A tyrosine in a loop of the target offers a binder two kinds of chemistry at once: an aromatic ring to lean against and a hydroxyl group for hydrogen bonding. The target was a PQQ-binding-like beta-propeller repeat protein from Listeria, possibly a single domain of it, and the binder was a three-helix minibinder of 82 residues. Nothing was tested at the bench, so all structures and changes in binding described here are computed predictions.

Target sequence: MISVHLKLDGTPYRAHHSLGIYELEDAIVFLHSMLGDVTNERITKDTIFPKYIIADLFTLDFTKHTQNSLVYSDEGTLLGNCCKCTSENQKLFLNTMYYKPIDGGVTGDSNRHNTLAKLIEIRTDALIEISESPAPITMEYCETKTYTFGEYRVHMISAFTMECRLSETNTVVWKLRLSAYLYTEIEEKNGKLYFGTAAKGGQFYSISLQDGKIIFEYNTGGTTNYVWYEGNVLMVDKKGDIILLDSKIGKLIKRYTLRRSDSSKQRLQATPDILVKDDKIYSVAISRENFYEFYAVCVDL

Starting binder sequence: MSDLKELEELGREFQKKYIELAKKSASSEELNEKEAFGKPMQSLASGVKSGEITDKDAVQEMIEEAKKVLKEMDKLLEKLNK

Backbone model:
């Protein structure tokens, strides 16, 4: 039995995967998953996976300390990065995929499972299953993404090649080869495109929409997500710190080194999950000594 | 047409191996790395199917990348099975 505990007093909680940080009403939702009795031990075909979706909710100010630890579980395995949270009319929804054994809970046999899609409403005091359906056997829920920016259309035409066309004539304007897979959406601001790339060799990019020339790139060394703060960008760098980067030239403005609040002051590893609210950074950090020990973090910008 | 069929078959193999990696408790970073490949593969397959993408070299690049990723996943699965 794995008990997950999220505390705002700086103590760790156990998790396998962070599923994001979200704003809901007057709370900050830390969403994570835990596979059954996960101890980084080898899993066999006989291993039974209770799945957990856990939200820990607190007020936007840590000093007000309203915290709920909510657990949703079903027989099966949450397919981690197949989760997508959306916000609609001030409600938060989690679209998830579950791998569920067909014949009585035996796992390890790939021919004896169902993949199910679930829609779950996240409330401050409950996780409410809205629907469950068979899921397609696909890698993820993604649509063909073509981004329209004025007269231009931009999209990925291969694993690494970004292409821009004129919408009216459908003629190629430019191509750009990336060093890693596109991870984020592509955002346009004032004739510049901004995006992050994934995995080993991940980078943050700023490029010219008009000609595809790189304005700057910043090597984070890993999966690069980012958020805006006052016209600049926050992300995690290769040292595992949160950094504020100038969006015009890619210059480091400020570094936030996350440390345990106890006497050890041990440095933590920031995850790509970052939320900015009221001049504060909310983040999830991982112990460098135990990768299943997670910390909900709030620091001043 | 045969390129689209091959992409779809590779995508199904990728999904099966990804599920096996998750069941074997691959690290969050390993899962994120493999999952990051899935998005461009699905997007390209959809674009080829709709006719928006006609560049045969780009499709072949994705086919070769998918084969490389599947081989890496097999190696990781072997390591995790020990």
């Amino acid at each position: 039995m794995i008990s997950v505990h999220l505390k705002l007093d700086g103590t760790p909680y156990r998790a396998h995967h962070s599923l994001g940080i979200y704003e809901l009403e007057d709370a900050i939702v830390f969403l994570h998953s835990m596979l059954g009795d996960v101890t980084n031990e080898r899993i066999t075909k006989d291993t039974i996976f209770p799945k957990y979706i856990i939200a820990d909710l607190f007020t936007l100010d840590f000093t007000k300390h309203t915290q709920n630890s909510l657990v949703y579980s079903d027989e099966g395995t949450l397919l981690g990065n197949c989760c997508k949270c959306t916000s609609e009319n001030q409600k938060l929804f989690l679209n998830t995929m579950y791998y569920k054994p067909i014949d009585g809970g035996v796992t390890g046999d790939s021919n004896r499972h169902n993949t199910l899609a679930k829609l779950i409403e996240i409330r401050t005091d409950a996780l409410i299953e809205i629907s469950e359906s068979p899921a397609p056997i696909t890698m993820e829920y993604c649509e063909t993404k073509t981004y329209t920016f004025g007269e231009y259309r931009v999209h990925m035409i291969s694993a690494f090649t970004m292409e821009c066309r004129l919408s009216e004539t459908n003629t190629v304007v430019w191509k750009l080869r990336l060093s890693a897979y596109l991870y984020t959406e592509i955002e346009e601001k004032n004739g510049k495109l901004y995006f992050g790339t994934a995995a080993k060799g991940g980078q943050f990019y700023s490029i010219s929409l008009q000609d595809g020339k790189i304005i700057f790139e910043y090597n984070t060394g890993g999966t690069t997500n980012y958020v805006w703060y006052e016209g600049n960008v926050l992300m995690v760098d290769k040292k595992g710190d949160i950094i504020l980067l100038d969006s015009k030239i890619g210059k480091l403005i400020k570094r936030y080194t996350l440390r345990r609040s106890d006497s050890s002051k041990q440095r933590l590893q920031a995850t790509p999950d970052i939320l900015v609210k009221d001049d504060k950074i909310y983040s999830v950090a991982i112990s460098r000594e135990n990768f299943y020990e997670f910390y909900a973090v709030c620091v001043d910008l | 047409m045969s390129d689209l069929k091959e992409l779809e078959e590779l995508g199904r193999e990728f999904q099966k191996k990804y599920i096996e990696l998750a069941k074997k408790s691959a690290s969050s970073e390993e899962l994120n790395e493999k999952e990051a490949f899935g998005k461009p593969m699905q997007s390209l397959a959809s674009g080829v199917k709709s006719g928006e993408i006609t560049d045969k070299d780009a499709v072949q690049e994705m086919i070769e990348e998918a084969k490389k990723v599947l081989k890496e996943m097999d190696k990781l699965l072997e390591k995790l099975n020990k």

That tyrosine, the target's Y181, lay against the binder's A36, F37 and P40 in helix 2 and E65 in helix 3. Helix 1 of the binder rested on the target's L79, Y99, I137 and M139. All mutations were in the binder, and each trial was compared with the running best, initially the starting design.

Trial 1 introduced M62→Y in helix 3, and predicted affinity decreased sharply. The methionine had rested against the target's A159. The variant could not be placed reliably on the target, so its contacts were unknown, though a rigid aromatic ring may fit this spot less easily than a flexible chain.

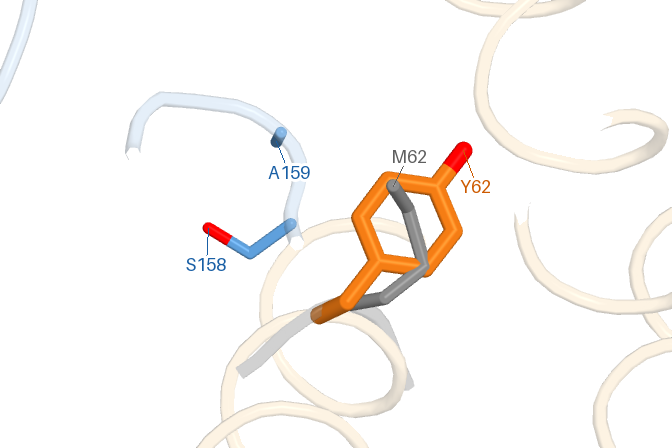
M62→Y laid onto the earlier design's pose near the target's S158 and A159, with the old side chain gray, the new one orange and target residues blue. Throughout, dashed lines are the polar contacts of just the one model drawn; the text follows the consensus of the predictions, so the two can differ.

In trial 2, E65→H, also in helix 3, was predicted to be strongly deleterious. The glutamate had lain against the target's F160 and Y181 and hydrogen-bonded to the tyrosine. Again no trustworthy complex emerged. Histidine probably could not reproduce the reach and hydrogen-bonding geometry of the carboxylate.

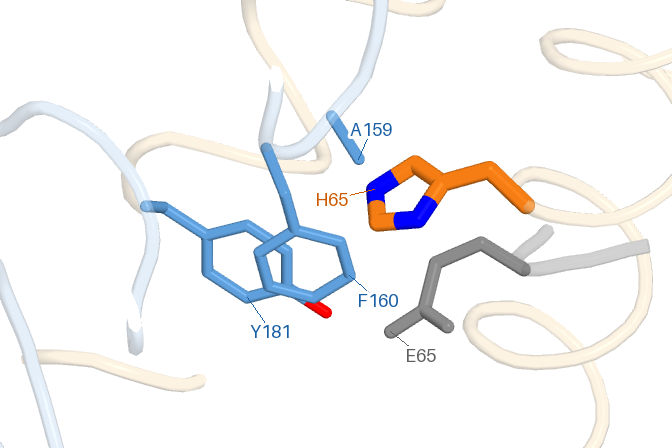
E65→H laid onto the earlier design's pose, with the target's A159, F160 and Y181.

Trial 3 made P40→N in helix 2, and predicted affinity increased. Proline had touched the target's Y181, whereas asparagine hydrogen-bonded to the backbone of the target's L182. The binder's E33 now met Y181, and its E29 and S43 gained hydrogen bonds to the target's T223 and K145 backbone, respectively. An amide suits exposed loop backbone, and removing a proline may also have relaxed the helix. This variant became the running best.

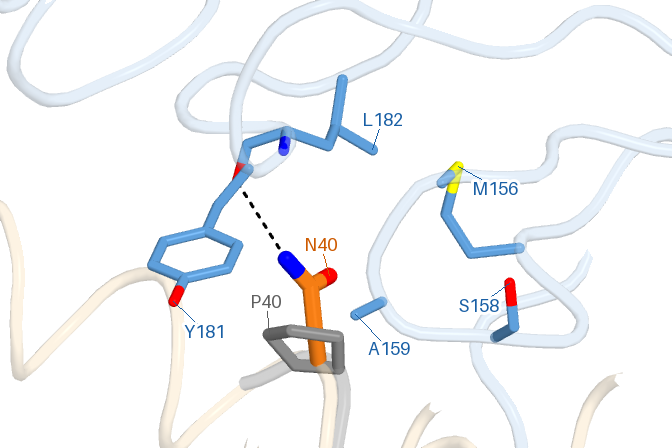
P40→N among the target's M156, S158, A159, Y181 and L182.

For trial 4, Q42→A + S43→R + L44→F in helix 2 brought a large decrease in predicted affinity. Alanine kept the glutamine's contact with the target's M139, and phenylalanine extended the leucine's contact with the target's I157 to S158. Arginine formed a salt bridge with the target's E185, replacing serine's hydrogen bonds to the target's T144 and K145. The binder also lost the bond from S28 to the target's H17, the salt bridge from D55 to the target's K175, and A58's contact with I157. The new salt bridge evidently did not compensate, but no single mutation could be blamed.

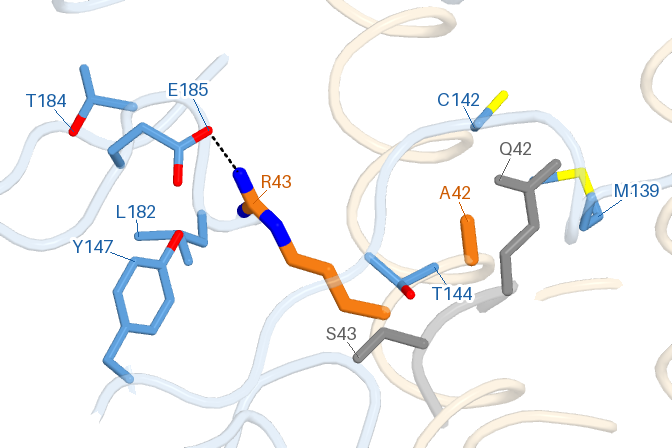
S43→R and Q42→A, with target residues including M139, C142, T144 and E185.

K23→I in helix 1, tested in trial 5, was predicted to be beneficial. Lysine had touched the target's T77, Y99 and G108 and hydrogen-bonded to the G108 backbone. Isoleucine kept only Y99. Elsewhere, the binder's E33 left the target's A199, and the binder's K34 came near the like-charged K200 of the target. These changes did not obviously explain the gain, although a branched hydrocarbon may cover a tyrosine ring without the cost of partly burying a charge. The mutation joined P40→N in the running best.

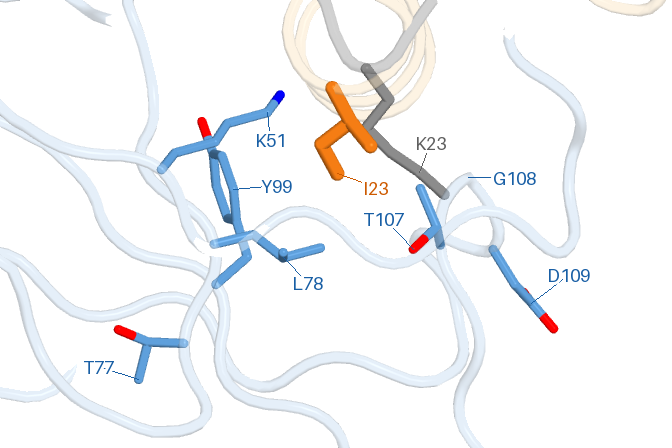
K23→I, with target residues including T77, Y99 and G108.

Trial 6 tested E29→F in helix 2, and predicted affinity fell steeply. Glutamate had touched the target's A199 and hydrogen-bonded to its T223, while phenylalanine lay against the target's Q269 and I286 instead. The binder's E8 and Y18 gained contacts with the target's Y141 and N81, respectively, but the binder's E33 lost its salt bridge to the target's K200. Reaching a different patch may have pulled the helix out of position.

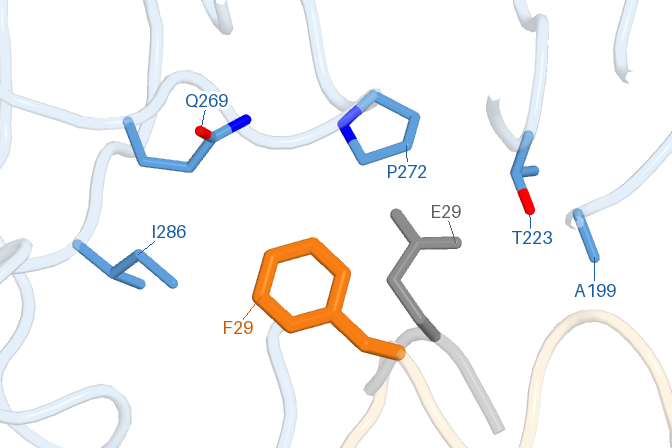
E29→F, with the target's A199, T223, Q269, P272 and I286.

In trial 7, A36→P in helix 2 was predicted to be highly deleterious. Proline retained alanine's contact with the target's Y183 and added A198, and the binder's K24 reached the target's K45. However, the binder's E33 parted from the target's Y181 and K200. Proline lacks the backbone NH that a helix needs, so distortion of this turn was a likely cause.

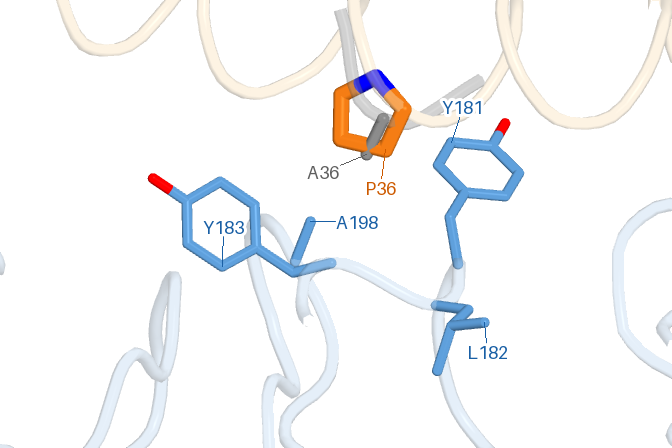
A36→P beside the target's Y181, L182, Y183 and A198.

Trial 8 returned to M62→Y, now on the running best, and predicted affinity decreased. This time the complex could be interpreted, and tyrosine touched the target's S158 and A159 just as methionine did. The contacts left the loss unexplained, but both attempts were consistent with a preference for the slimmer side chain.

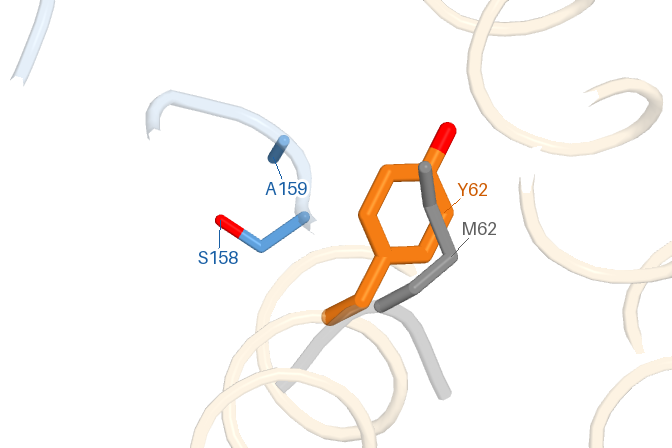
M62→Y against the target's S158 and A159.

With S25→G + Q42→F + N81→D in trial 9, predicted affinity increased. In the binder's loop after helix 1, serine had contacted the target's L35, which glycine only grazed. In helix 2, phenylalanine covered the target's M139 as well as C142, where glutamine had met only C142 in the running best. Near the end of helix 3, the binder's N81 had made a backbone hydrogen bond to the target's R42, while aspartate had no lasting partner. The binder's S46 also gained a bond to the target's T144 backbone. An aromatic ring suits sulfur-containing side chains, but its contribution was not isolated. All three mutations were carried forward.

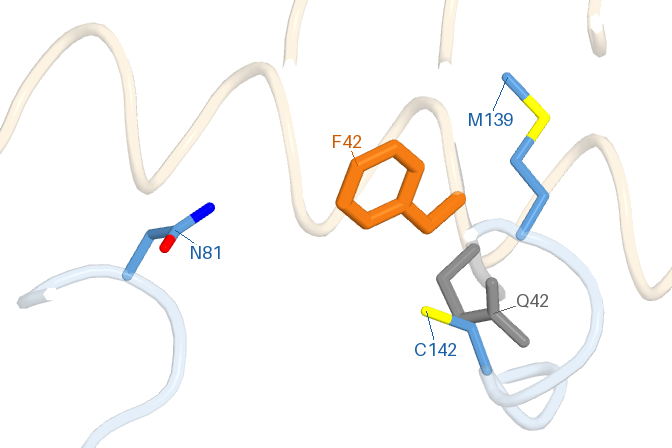
Q42→F with the target's N81, M139 and C142.

Trial 10 made Q15→N in helix 1, which was predicted to be neutral. Both amides lay against the target's I137 and hydrogen-bonded to its backbone, so the shorter chain apparently sufficed. The running best kept glutamine.

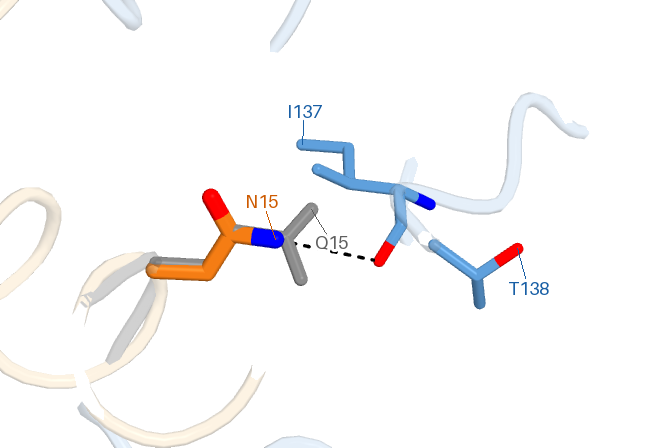
Q15→N beside the target's I137 and T138.

S43→I in helix 2 lowered predicted affinity in trial 11. Serine's hydrogen bond to the backbone of the target's K145 gave way to nonpolar contact with T144 and K145. The binder's E33 also shifted from the target's Y181 and K200 to A199. Like the arginine in trial 4, isoleucine failed to preserve the backbone bond, suggesting that a small polar residue fits here.

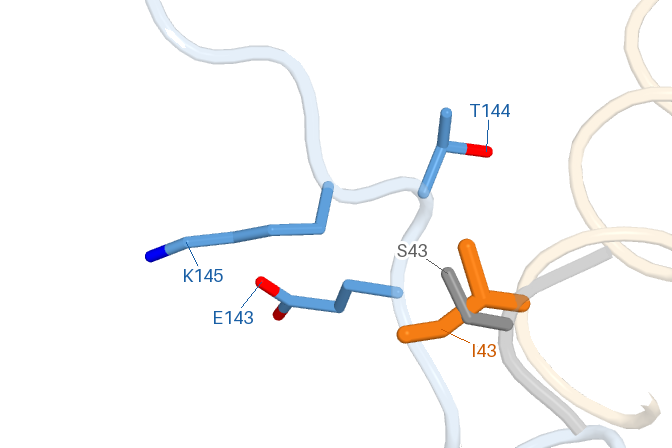
S43→I against the target's E143, T144 and K145.

In trial 12, E52→K, in the loop after helix 2, was predicted to be deleterious. Glutamate had only brushed the target's T144 and T146, and lysine found no stable partner. The binder's E29 regained its bond to the target's T223, but the binder's S46 lost its bond to the T144 backbone. The charge reversal may have acted indirectly by unsettling this edge of the interface.

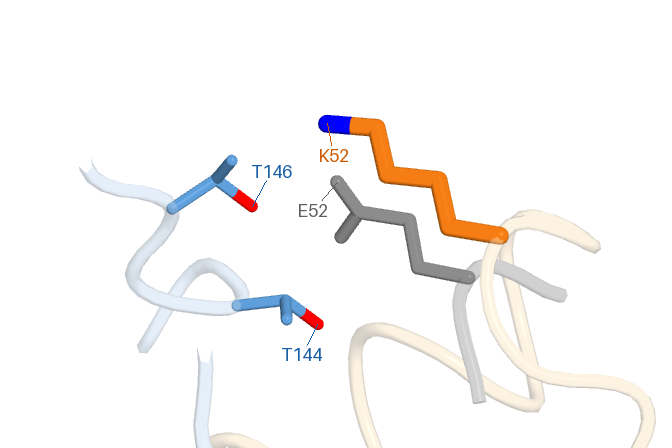
E52→K near the target's T144 and T146.

Trial 13 repeated A36→P on the updated running best, and predicted affinity again dropped sharply. Proline touched the target's Y181 and A198 in addition to alanine's partner Y183, and the binder's I53 reached the target's H155. As before, the binder's E33 lost the target's Y181 and K200. Extra contact seemed unable to offset a disturbed helix.

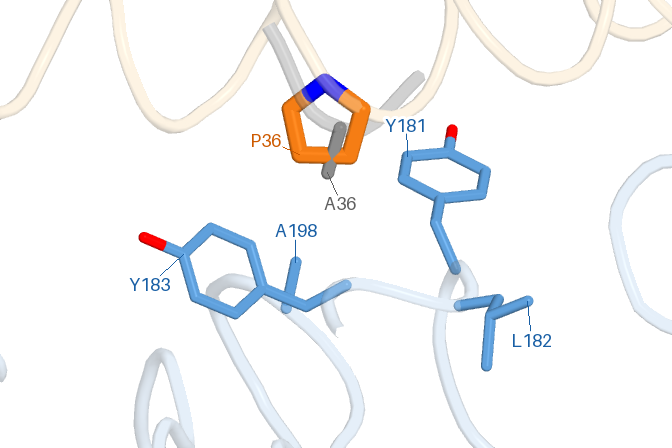
A36→P among the target's Y181, L182, Y183 and A198.

E8→R in helix 1, the mutation of trial 14, left predicted affinity essentially unchanged. Glutamate had touched the target's M139, whereas arginine made no persistent contact. That contact probably contributed little, and the mutation was not kept.

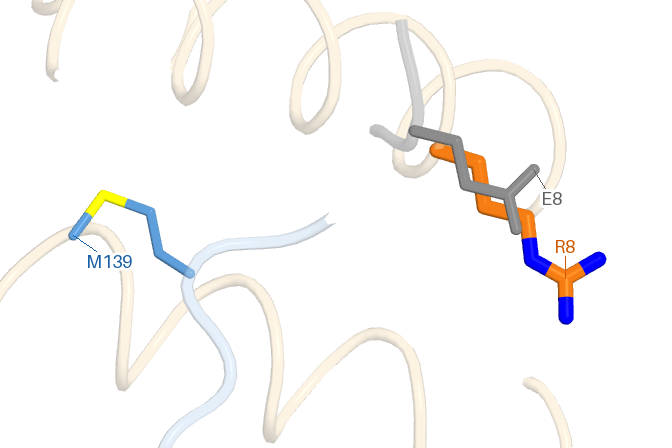
E8→R near the target's M139.

Trial 15 combined K16→S + E29→F + S46→N and was predicted to be strongly deleterious. In helix 1, lysine had skimmed the target's S110, and serine remained similarly marginal near G108 and S110. Phenylalanine again exchanged the target's A199 for Q269 and I286. In helix 2, the binder's S46 had touched the target's E143 and hydrogen-bonded to its C142 and T144; asparagine bonded to the M139 and C142 backbone, giving up T144. The binder's E33 moved from the target's Y181 and K200 to A199. Since E29→F alone had caused a large predicted loss, the other two mutations could not be judged.

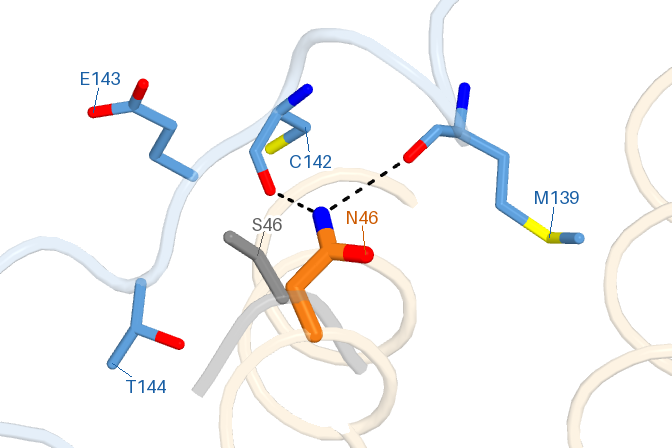
S46→N with the target's M139, C142, E143 and T144.

In trial 16, V69→S in helix 3 decreased predicted affinity. Valine had made only glancing contact with the target's Y181, and serine made no steady one. The binder's F42 and A58 gained the target's E140 and S158, respectively, but the binder's E33 again traded the target's Y181 and K200 for A199. Valine may have supported the helices around the tyrosine despite its slight direct contact.

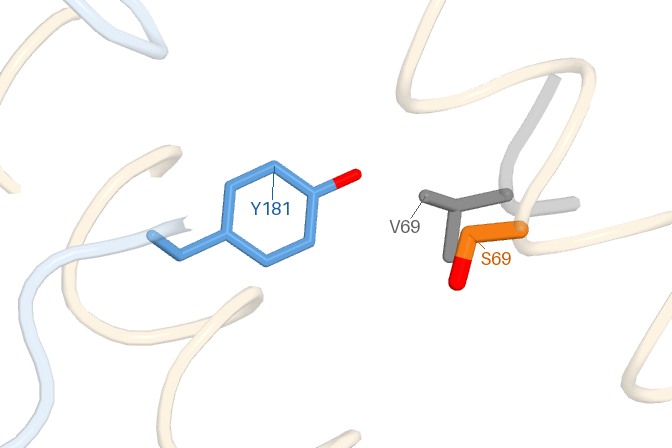
V69→S near the target's Y181.

The overall best was the design from trial 9, carrying K23→I + S25→G + P40→N + Q42→F + N81→D. Its predicted affinity was far above that of the start, and its interface was modelled with confidence.

Final binder sequence: MSDLKELEELGREFQKKYIELAIKGASSEELNEKEAFGKNMFSLASGVKSGEITDKDAVQEMIEEAKKVLKEMDKLLEKLDK

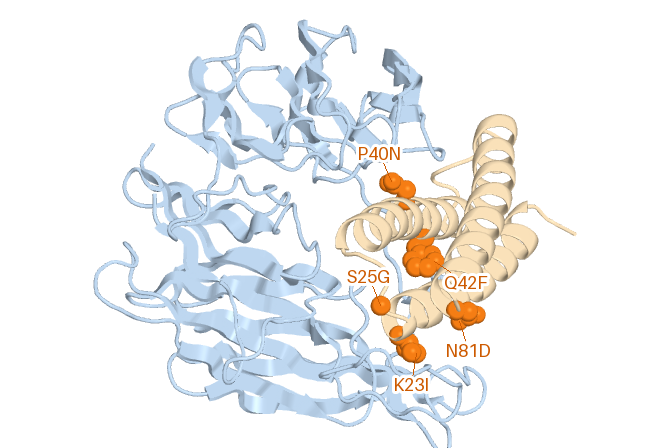
The whole final complex, with the target pale blue, the binder pale orange and the side chains that differ from the start as orange spheres.

The predictions favored a binder that surrounds the target's Y181 with an undistorted helix 2 and a supporting helix 3: alanine at binder position 36, phenylalanine at 37, asparagine at 40 to bond with the target's L182 backbone, glutamate at 65 and valine at 69. The binder's E33, paired with the target's K200, appeared important, since every variant that broke this salt bridge was predicted to bind more weakly, although E33 itself was never mutated.

Around this center, the predictions favored isoleucine at binder position 23 against the target's Y99, methionine at 62, and small polar residues at 43 and probably 46 for the target's loop from C142 to K145. Phenylalanine at 42 suited the target's M139 and C142, though it was tested only in combination. The binder's D55 and E61 supplied untested salt bridges to the target's K175 and R177, while position 8 tolerated a charge reversal and 15 a shorter amide. The predictions disfavored proline at 36, phenylalanine at 29, isoleucine at 43, lysine at 52, tyrosine at 62, histidine at 65 and serine at 69.